The target is phosphoglycerate mutase from Thalassospira.

Target sequence: MIYAAEKFDFPSLPFVFIRHGETDANRAGIIAGSNEPPLNDTGRAQALAIAPLMAMAKWRAVYVSPQDRARTTANLVLADYEAKVLDGLRERHWGDLEGRPIAELCPRFDTPPNGEGFDAMCQRVSFAMQQALAEVSDDLTVIVAHSGVARCILYMTGFEADGPRVPNATPILFRPTKDGWDYENLTENLIKEISA

Starting minibinder sequence: MSRRARIVDFVLSAFERAARGEDLDGVEPDLDLDDDDLEFLAAVMQYVLTGYFEEHGFTPELRRRAREFAKLARRLRREVRARR

Co-folded model of the target and the binder:
Amino acid sequence: MIYAAEKFDFPSLPFVFIRHGETDANRAGIIAGSNEPPLNDTGRAQALAIAPLMAMAKWRAVYVSPQDRARTTANLVLADYEAKVLDGLRERHWGDLEGRPIAELCPRFDTPPNGEGFDAMCQRVSFAMQQALAEVSDDLTVIVAHSGVARCILYMTGFEADGPRVPNATPILFRPTKDGWDYENLTENLIKEISA
Amino acid sequence: MSRRARIVDFVLSAFERAARGEDLDGVEPDLDLDDDDLEFLAAVMQYVLTGYFEEHGFTPELRRRAREFAKLARRLRREVRARR
Repeated sequence: MIYAAEKFDFPSLPFVFIRHGETDANRAGIIAGSNEPPLNDTGRAQALAIAPLMAMAKWRAVYVSPQDRARTTANLVLADYEAKVLDGLRERHWGDLEGRPIAELCPRFDTPPNGEGFDAMCQRVSFAMQQALAEVSDDLTVIVAHSGVARCILYMTGFEADGPRVPNATPILFRPTKDGWDYENLTENLIKEISA
Repeated sequence: MSRRARIVDFVLSAFERAARGEDLDGVEPDLDLDDDDLEFLAAVMQYVLTGYFEEHGFTPELRRRAREFAKLARRLRREVRARR
């Protein structure tokens, strides 16, 4: 969708996105938001299991949310990179809903009480992405963050913000096209394309 | 034996070496890998690590083996790139 991309000035450059590994809040269906649940054993194993795939490419840089679950994921997946923190990549602040069951989430475009509106979140995510992608390179940049950040990116790149959450610790390649954007899970085929 | 079967055998052998506490420095497959082989090799590594976790849970050994696999993958990629 061209309108959303123009509204937020989202950078038209390719990147790889990774949602942090599983936490016990994810497993329990609890809204984490600004809280700091750590990765559980499954989340750490998820991250370790994709490290060999990520080693098949050379990355320009790694940017990460300031939150522990994202930083831990980046350290496990991309151990040879010094991940750079961007505050704008933090998860949505869900305000009074934090700690409650996910079934109690308000609609995405409503602002939760004492929390963050979706448009405000998209603005800060766009600014963070502008910083992360400021230097153009043949090597792509990796972004490690949260499901809410992924939803902002999807919305700003012309896709539905609502729908199934992106899987934990699953690398996703986002690429601009002539008329918009494509995204797909980083797979065997994509290693060939980005290694060219 | 097919190229893919040889890659699977190589990954399993490397996993067993790591289980004995050996690093994987200098470990080479007995075939000249290309880019398609590297993609398959990475997929096999991920499958093996996931299976280990499902059977044994999260252990210090899982972390160590995953690190050795990542180092091996990075080195083999560099070698394939150097031949292009």

All structures and binding effects described here were predicted by computer rather than measured.

## Trial 1: L38W

Changing L to W at position 38, in the binder's second helix, yielded a looser predicted binder than the starting design. L38 had rested against the target's M56, a flexible, oily side chain that suits a leucine neighbor. With tryptophan, the binder could not be placed on the target with confidence, so there were no reliable new contacts to compare. The large, rigid ring may have been too much for the space. The starting design remained the template, meaning the best design so far and the one that received the next mutation.

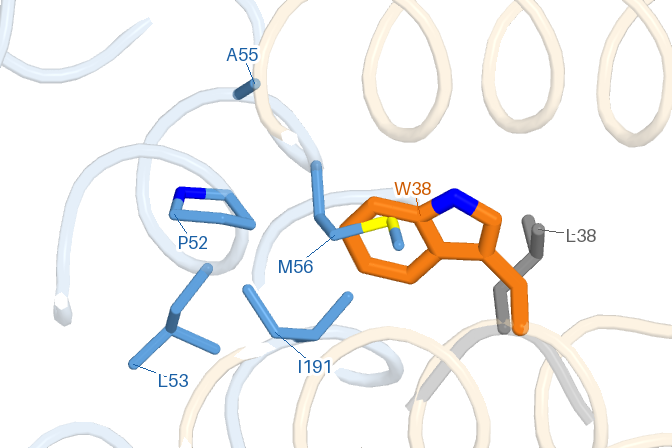
L38W laid onto the earlier design's pose near target P52, L53, A55, M56 and I191, with the old side chain in gray, the new one in orange and target residues in blue. Dashes in these pictures mark polar contacts in a single prediction; some don't hold up in repeat predictions, and the text doesn't count them.

## Trial 2: L62V

Mutating L to V at position 62, in the third helix, made the binder less sticky toward the target in the prediction. L62 had only grazed the target's A45, and the valine variant had no trustworthy bound structure. So light a contact does not explain the loss well. Valine is shorter and less comfortable in a helix than leucine, so the mutation may have disturbed the binder's own packing. L62 stayed.

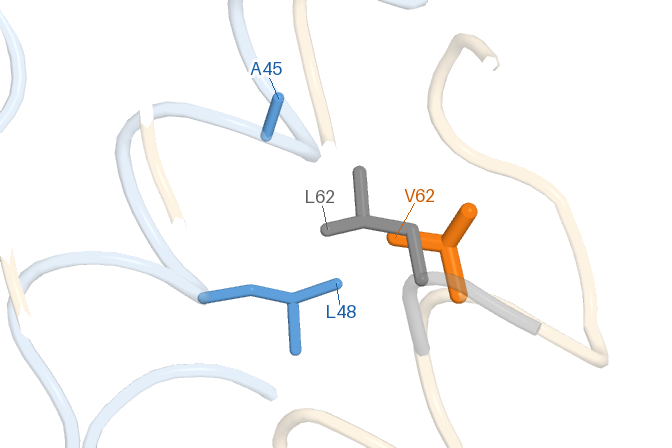
L62V laid onto the earlier design's pose, beside target A45 and L48.

## Trial 3: A42V

When the binder carried A to V at position 42, its predicted affinity rose sharply. A42, in the second helix, had sat against the target's L53 and M56, and valine kept the same partners. Its two extra methyl groups probably filled this hydrophobic patch more completely.

Contacts shifted elsewhere too. The binder's E39 gained a hydrogen bond to target N189, though it also came close to the like-charged E188, and binder R63 reached target L76. Meanwhile binder L49 lost touch with target A49, and binder R77 with target A57. The A42V variant became the template.

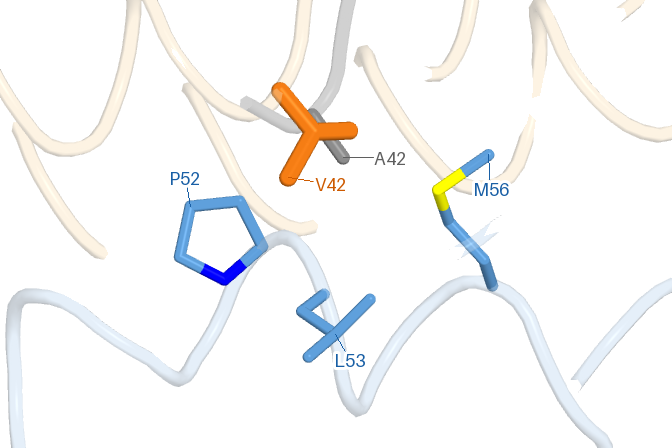
A42V with target P52, L53 and M56.

## Trial 4: V42L

The next mutation was V to L at position 42, and predicted binding worsened greatly. Valine had nestled against the target's L53 and M56, whereas leucine left the complex without a dependable model. Both residues are hydrophobic, but leucine reaches farther from the backbone. The likely reading is that this spot had room for a little more than alanine, and that anything longer than valine held the two surfaces apart. The template kept V42.

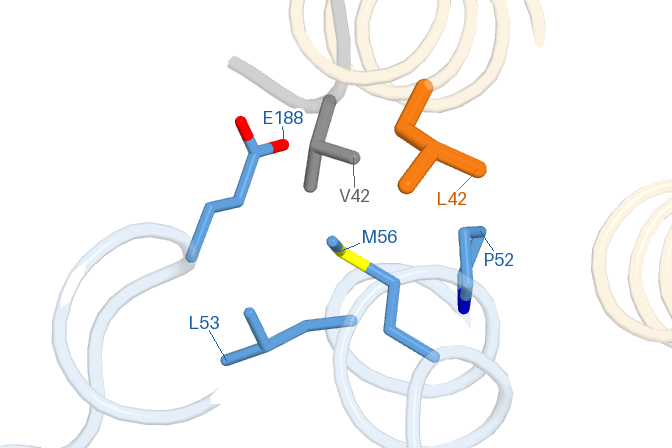
V42L with target P52, L53, M56 and E188.

## Trial 5: L38V

Against the template, the variant with L to V at position 38 was predicted to be a much weaker binder. In the template, L38 touched both M56 and E188 of the target. Valine held on to M56 but no longer met E188, and the binder's Q46 also lost its contact with target A49. The shorter side chain apparently could not span the same gap, and the change two helical turns away suggested a small shift in how the helix sat. The mutation was dropped.

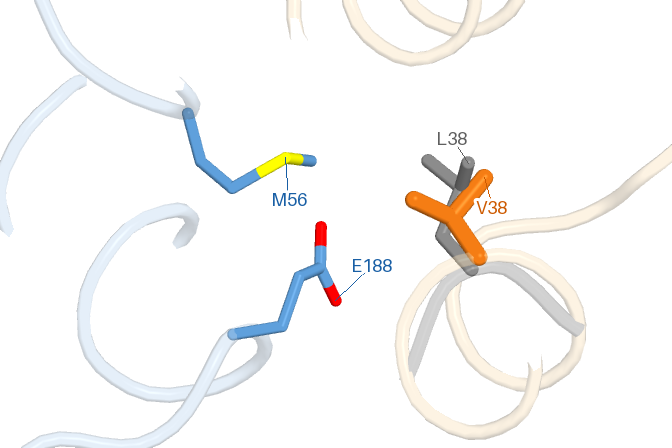
L38V with target M56 and E188.

## Trial 6: R77Y

Replacing R with Y at position 77, in the third helix, gave a binder predicted to be about equivalent to the template. R77 had lain against the target's M56 and formed a salt bridge with its E188. Tyrosine kept M56, gave up the salt bridge and picked up target I191. A new hydrophobic contact may have offset the lost charge pair, or neither may have counted for much. With no clear gain, R77 was retained.

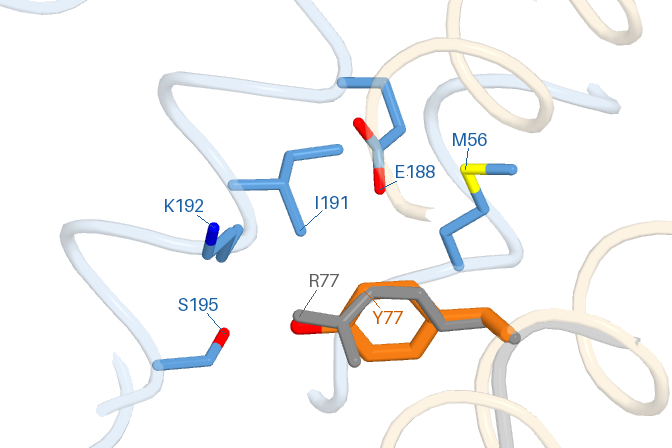
R77Y with target M56, E188, I191, K192 and S195.

## Trial 7: F53Y

The F to Y mutation at position 53 left the binder far less sticky toward the target, according to the model. F53, in the second helix, had laid its ring against the target's D41, T42 and A45. Tyrosine kept those contacts and added hydrogen bonding to T42, including its backbone.

On paper that looks like a gain, so the contacts alone do not explain the result. One possibility is that the hydroxyl had to shed water or nudge the ring out of its best position, at a cost the new bonding did not repay. F53 stayed in the template.

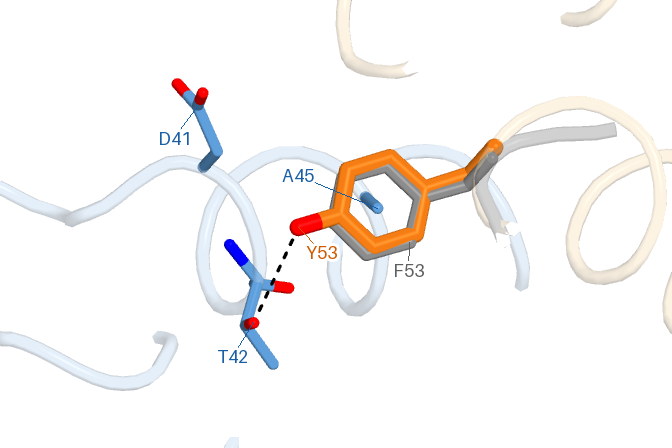
F53Y with target D41, T42 and A45.

## Trial 8: L49Y

With L changed to Y at position 49, the binder's computed affinity fell steeply. L49 sat in the second helix, against the target's P52, and no convincing bound arrangement emerged for the tyrosine variant. P52 belongs to a target helix and offers a firm, nonpolar surface with little give. A long aromatic side chain with a polar tip probably could not fit where leucine had, and the template was unchanged.

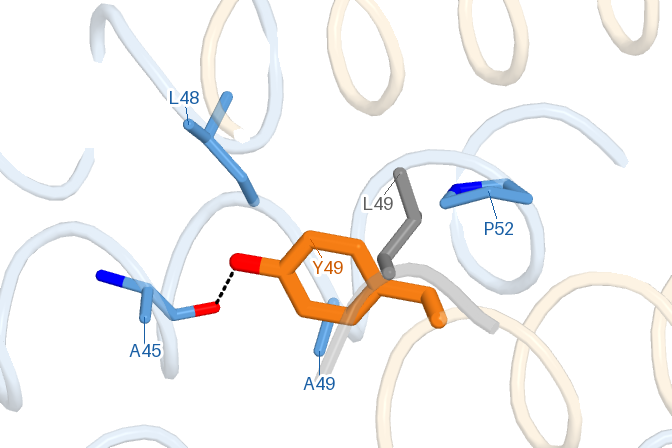
L49Y with target A45, L48, A49 and P52.

## Trial 9: L38I

This trial tested L to I at position 38, and modelled binding became much worse. Like valine before it, isoleucine kept the contact with target M56 and lost the one with E188, while binder Q46 again parted from target A49.

Isoleucine and leucine have the same atoms, so size alone could not be the cause. Isoleucine and valine both branch right next to the backbone, which changes their reach and suits a helix less well. Together with the tryptophan result, this suggested that the position depended on leucine's particular shape. L38 was kept.

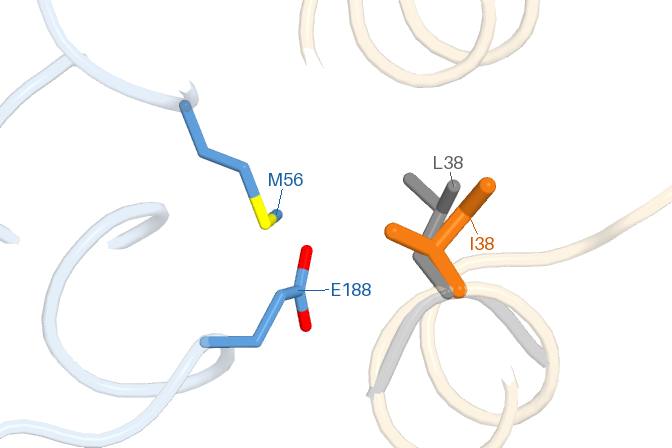
L38I with target M56 and E188.

## Trial 10: V42N

Compared with the template, the variant with V to N at position 42 was probably the weaker binder, as modelled. Valine's contacts with the target's L53 and M56 disappeared, asparagine found no consistent partner, and the binder settled into a different pose. An amide needs hydrogen bonds that those oily side chains cannot supply, which may be why the original arrangement was lost. Of the residues tried here, only valine combined a nonpolar surface with an intermediate size, and it stayed.

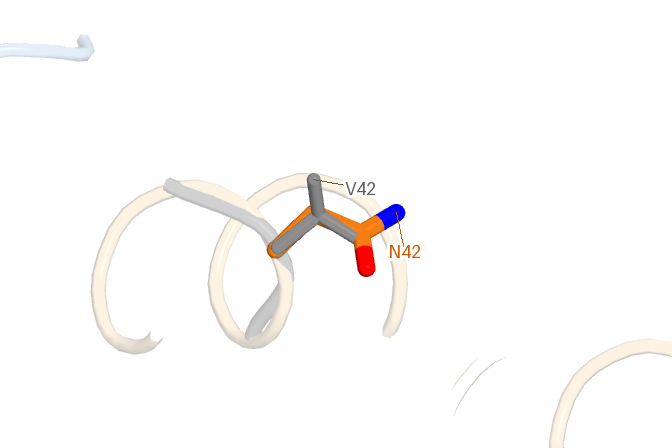
V42N, with the old binder laid onto the new pose and no target residue close enough to draw.

## Trial 11: Q46M

Changing Q to M at position 46 yielded a tighter predicted binder. Q46, in the second helix, had touched the target's A49. Methionine lay instead against target L53 and E188. It is about as long and flexible as glutamine but lacks the polar amide, so it plausibly extended the hydrophobic cover that V42 gave L53.

The surroundings adjusted as well. Binder E39 gained a salt bridge with target K192 and moved clear of the negative charge on E188, while losing its hydrogen bond to N189. Binder V42 reached target E188, binder L49 regained target A49, and binder R74 slipped off target A55. Q46M joined A42V in the template.

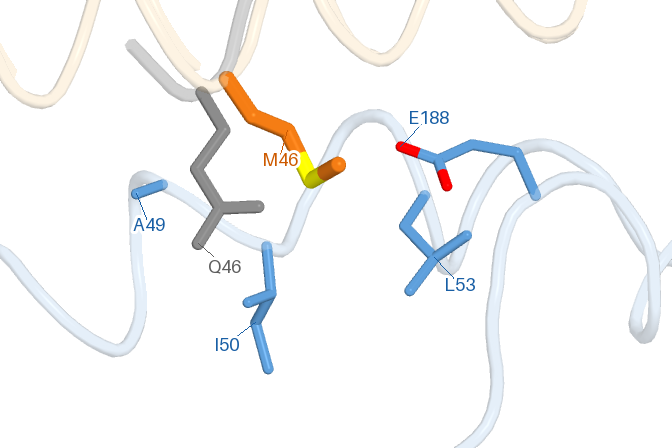
Q46M with target A49, I50, L53 and E188.

## Trial 12: A73V

Mutating A to V at position 73 made the binder stickier toward the target in the prediction. From the third helix, A73 had only brushed the target's P52 and A55. Valine pressed against both and also reached M56, probably filling a gap on the same nonpolar patch that V42 approached from the second helix.

Nearby, binder R74 settled against target A55 and D80, and binder R77 regained target A57. The gain came despite binder L38 losing its contact with target M56 and binder R67 losing a salt bridge with target D80. A73V was carried forward.

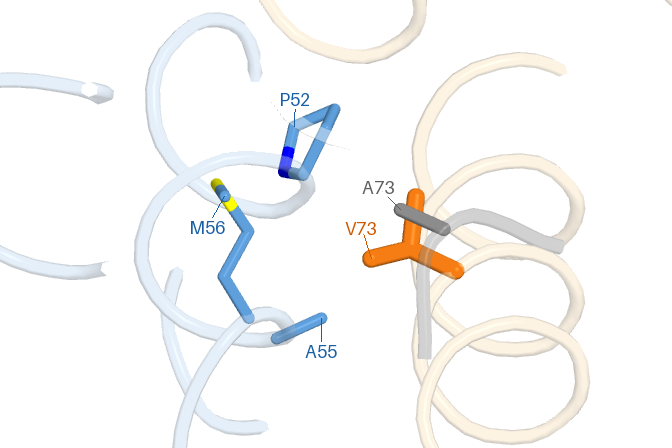
A73V with target P52, A55 and M56.

## Trial 13: R74Q

When the binder carried R to Q at position 74, its expected affinity held roughly steady. R74, in the third helix, had leaned on the target's A55 and D80 and formed a salt bridge with the latter. Glutamine kept the A55 contact and made a hydrogen bond to D80. A neutral polar partner seemed to serve this aspartate about as well as a charged one. The template kept R74.

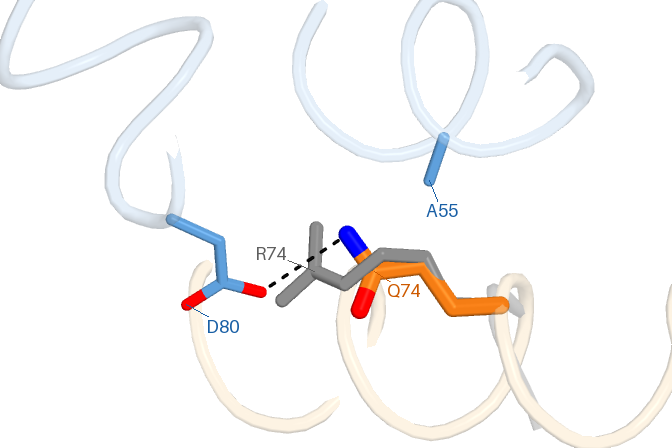
R74Q with target A55 and D80.

## Trial 14: F58Y

The mutation here was F to Y at position 58, and predicted binding improved. This residue sat in the loop between the binder's second and third helices, where both rings lay against the target's D41, R44 and L48. No new contact appeared to account for the gain. The hydroxyl may simply have suited a setting beside charged residues, with a loop giving it more freedom than the helix had at position 53. F58Y entered the template.

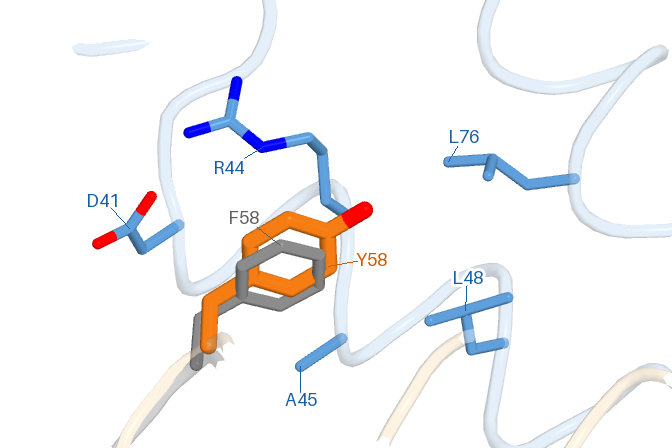
F58Y with target D41, R44, A45, L48 and L76.

## Trial 15: L31D

Next to the template, the variant with L to D at position 31 was predicted to bind about equally well. This position lay in a binder loop, and neither residue made a lasting contact with the target. That probably explains why even a swap from oily to negatively charged mattered so little. L31 was left in place.

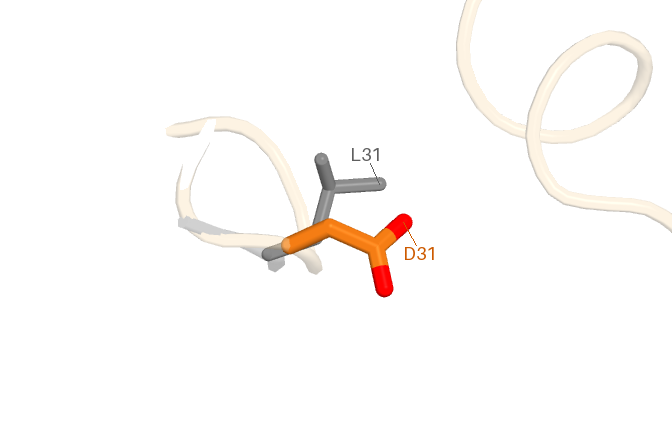
L31D, with no target residue close enough to draw.

## Trial 16: R81F

Replacing R with F at position 81, near the end of the third helix, gave a binder with much the same predicted affinity as the template. R81 had made a hydrogen bond to the backbone of A196, the target's last residue. Phenylalanine made no stable contact, and binder R77 also lost its hydrogen bond to the backbone of target M56. These bonds at the rim of the interface apparently contributed little. The mutation was not adopted.

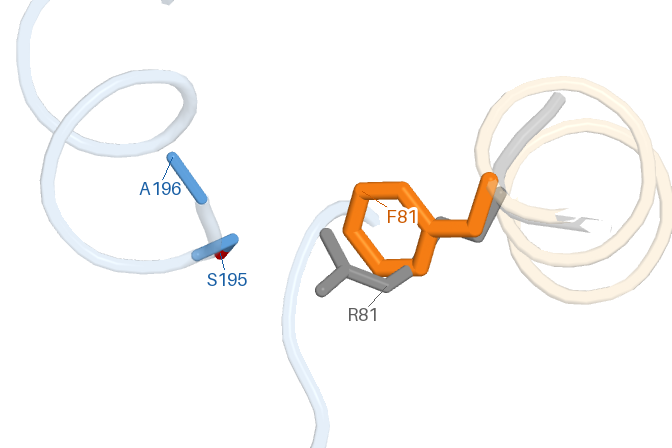
R81F with target S195 and A196.

## The best design and what the target wants

The best design carried A42V, Q46M, F58Y and A73V. It was predicted to bind far better than the starting design, with a confidently modelled interface.

Its sequence: MSRRARIVDFVLSAFERAARGEDLDGVEPDLDLDDDDLEFLVAVMMYVLTGYFEEHGYTPELRRRAREFAKLVRRLRREVRARR

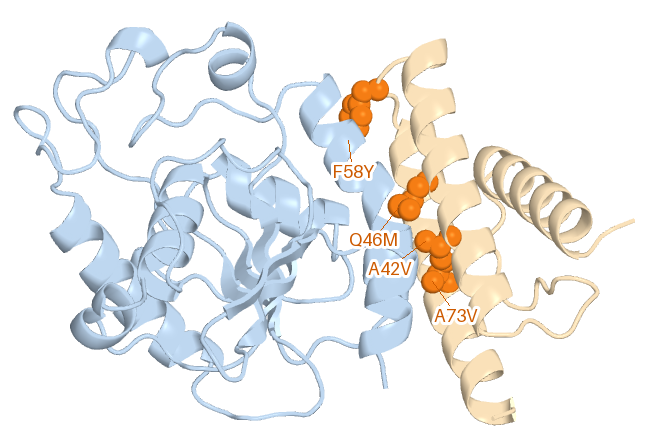
The whole final complex, with the target in pale blue, the binder in pale orange and the side chains that differ from the start as orange spheres.

The predictions favored close, nonpolar packing on the target's P52, L53, A55 and M56. On the binder, that meant compact valines at 42 and 73, a flexible methionine at 46 and leucine at 49. Near the target's D41, they favored aromatic rings, with phenylalanine at binder position 53 and tyrosine at 58. Leucine was also the preferred residue among those tried at 38 and 62.

Charge pairs framed this core, with binder D36 and E39 meeting target K192 and binder R74 meeting target D80. The first two were never mutated, but the arginines at 74, 77 and 81 could each be replaced with little predicted effect.

The predictions argued against a longer or polar side chain at binder position 42, tryptophan at 38, tyrosine at 49 or 53, and branching next to the backbone at 38 or 62. Overall, they favored filling small gaps with side chains of just the right shape over adding bulk or hydrogen bonds for their own sake.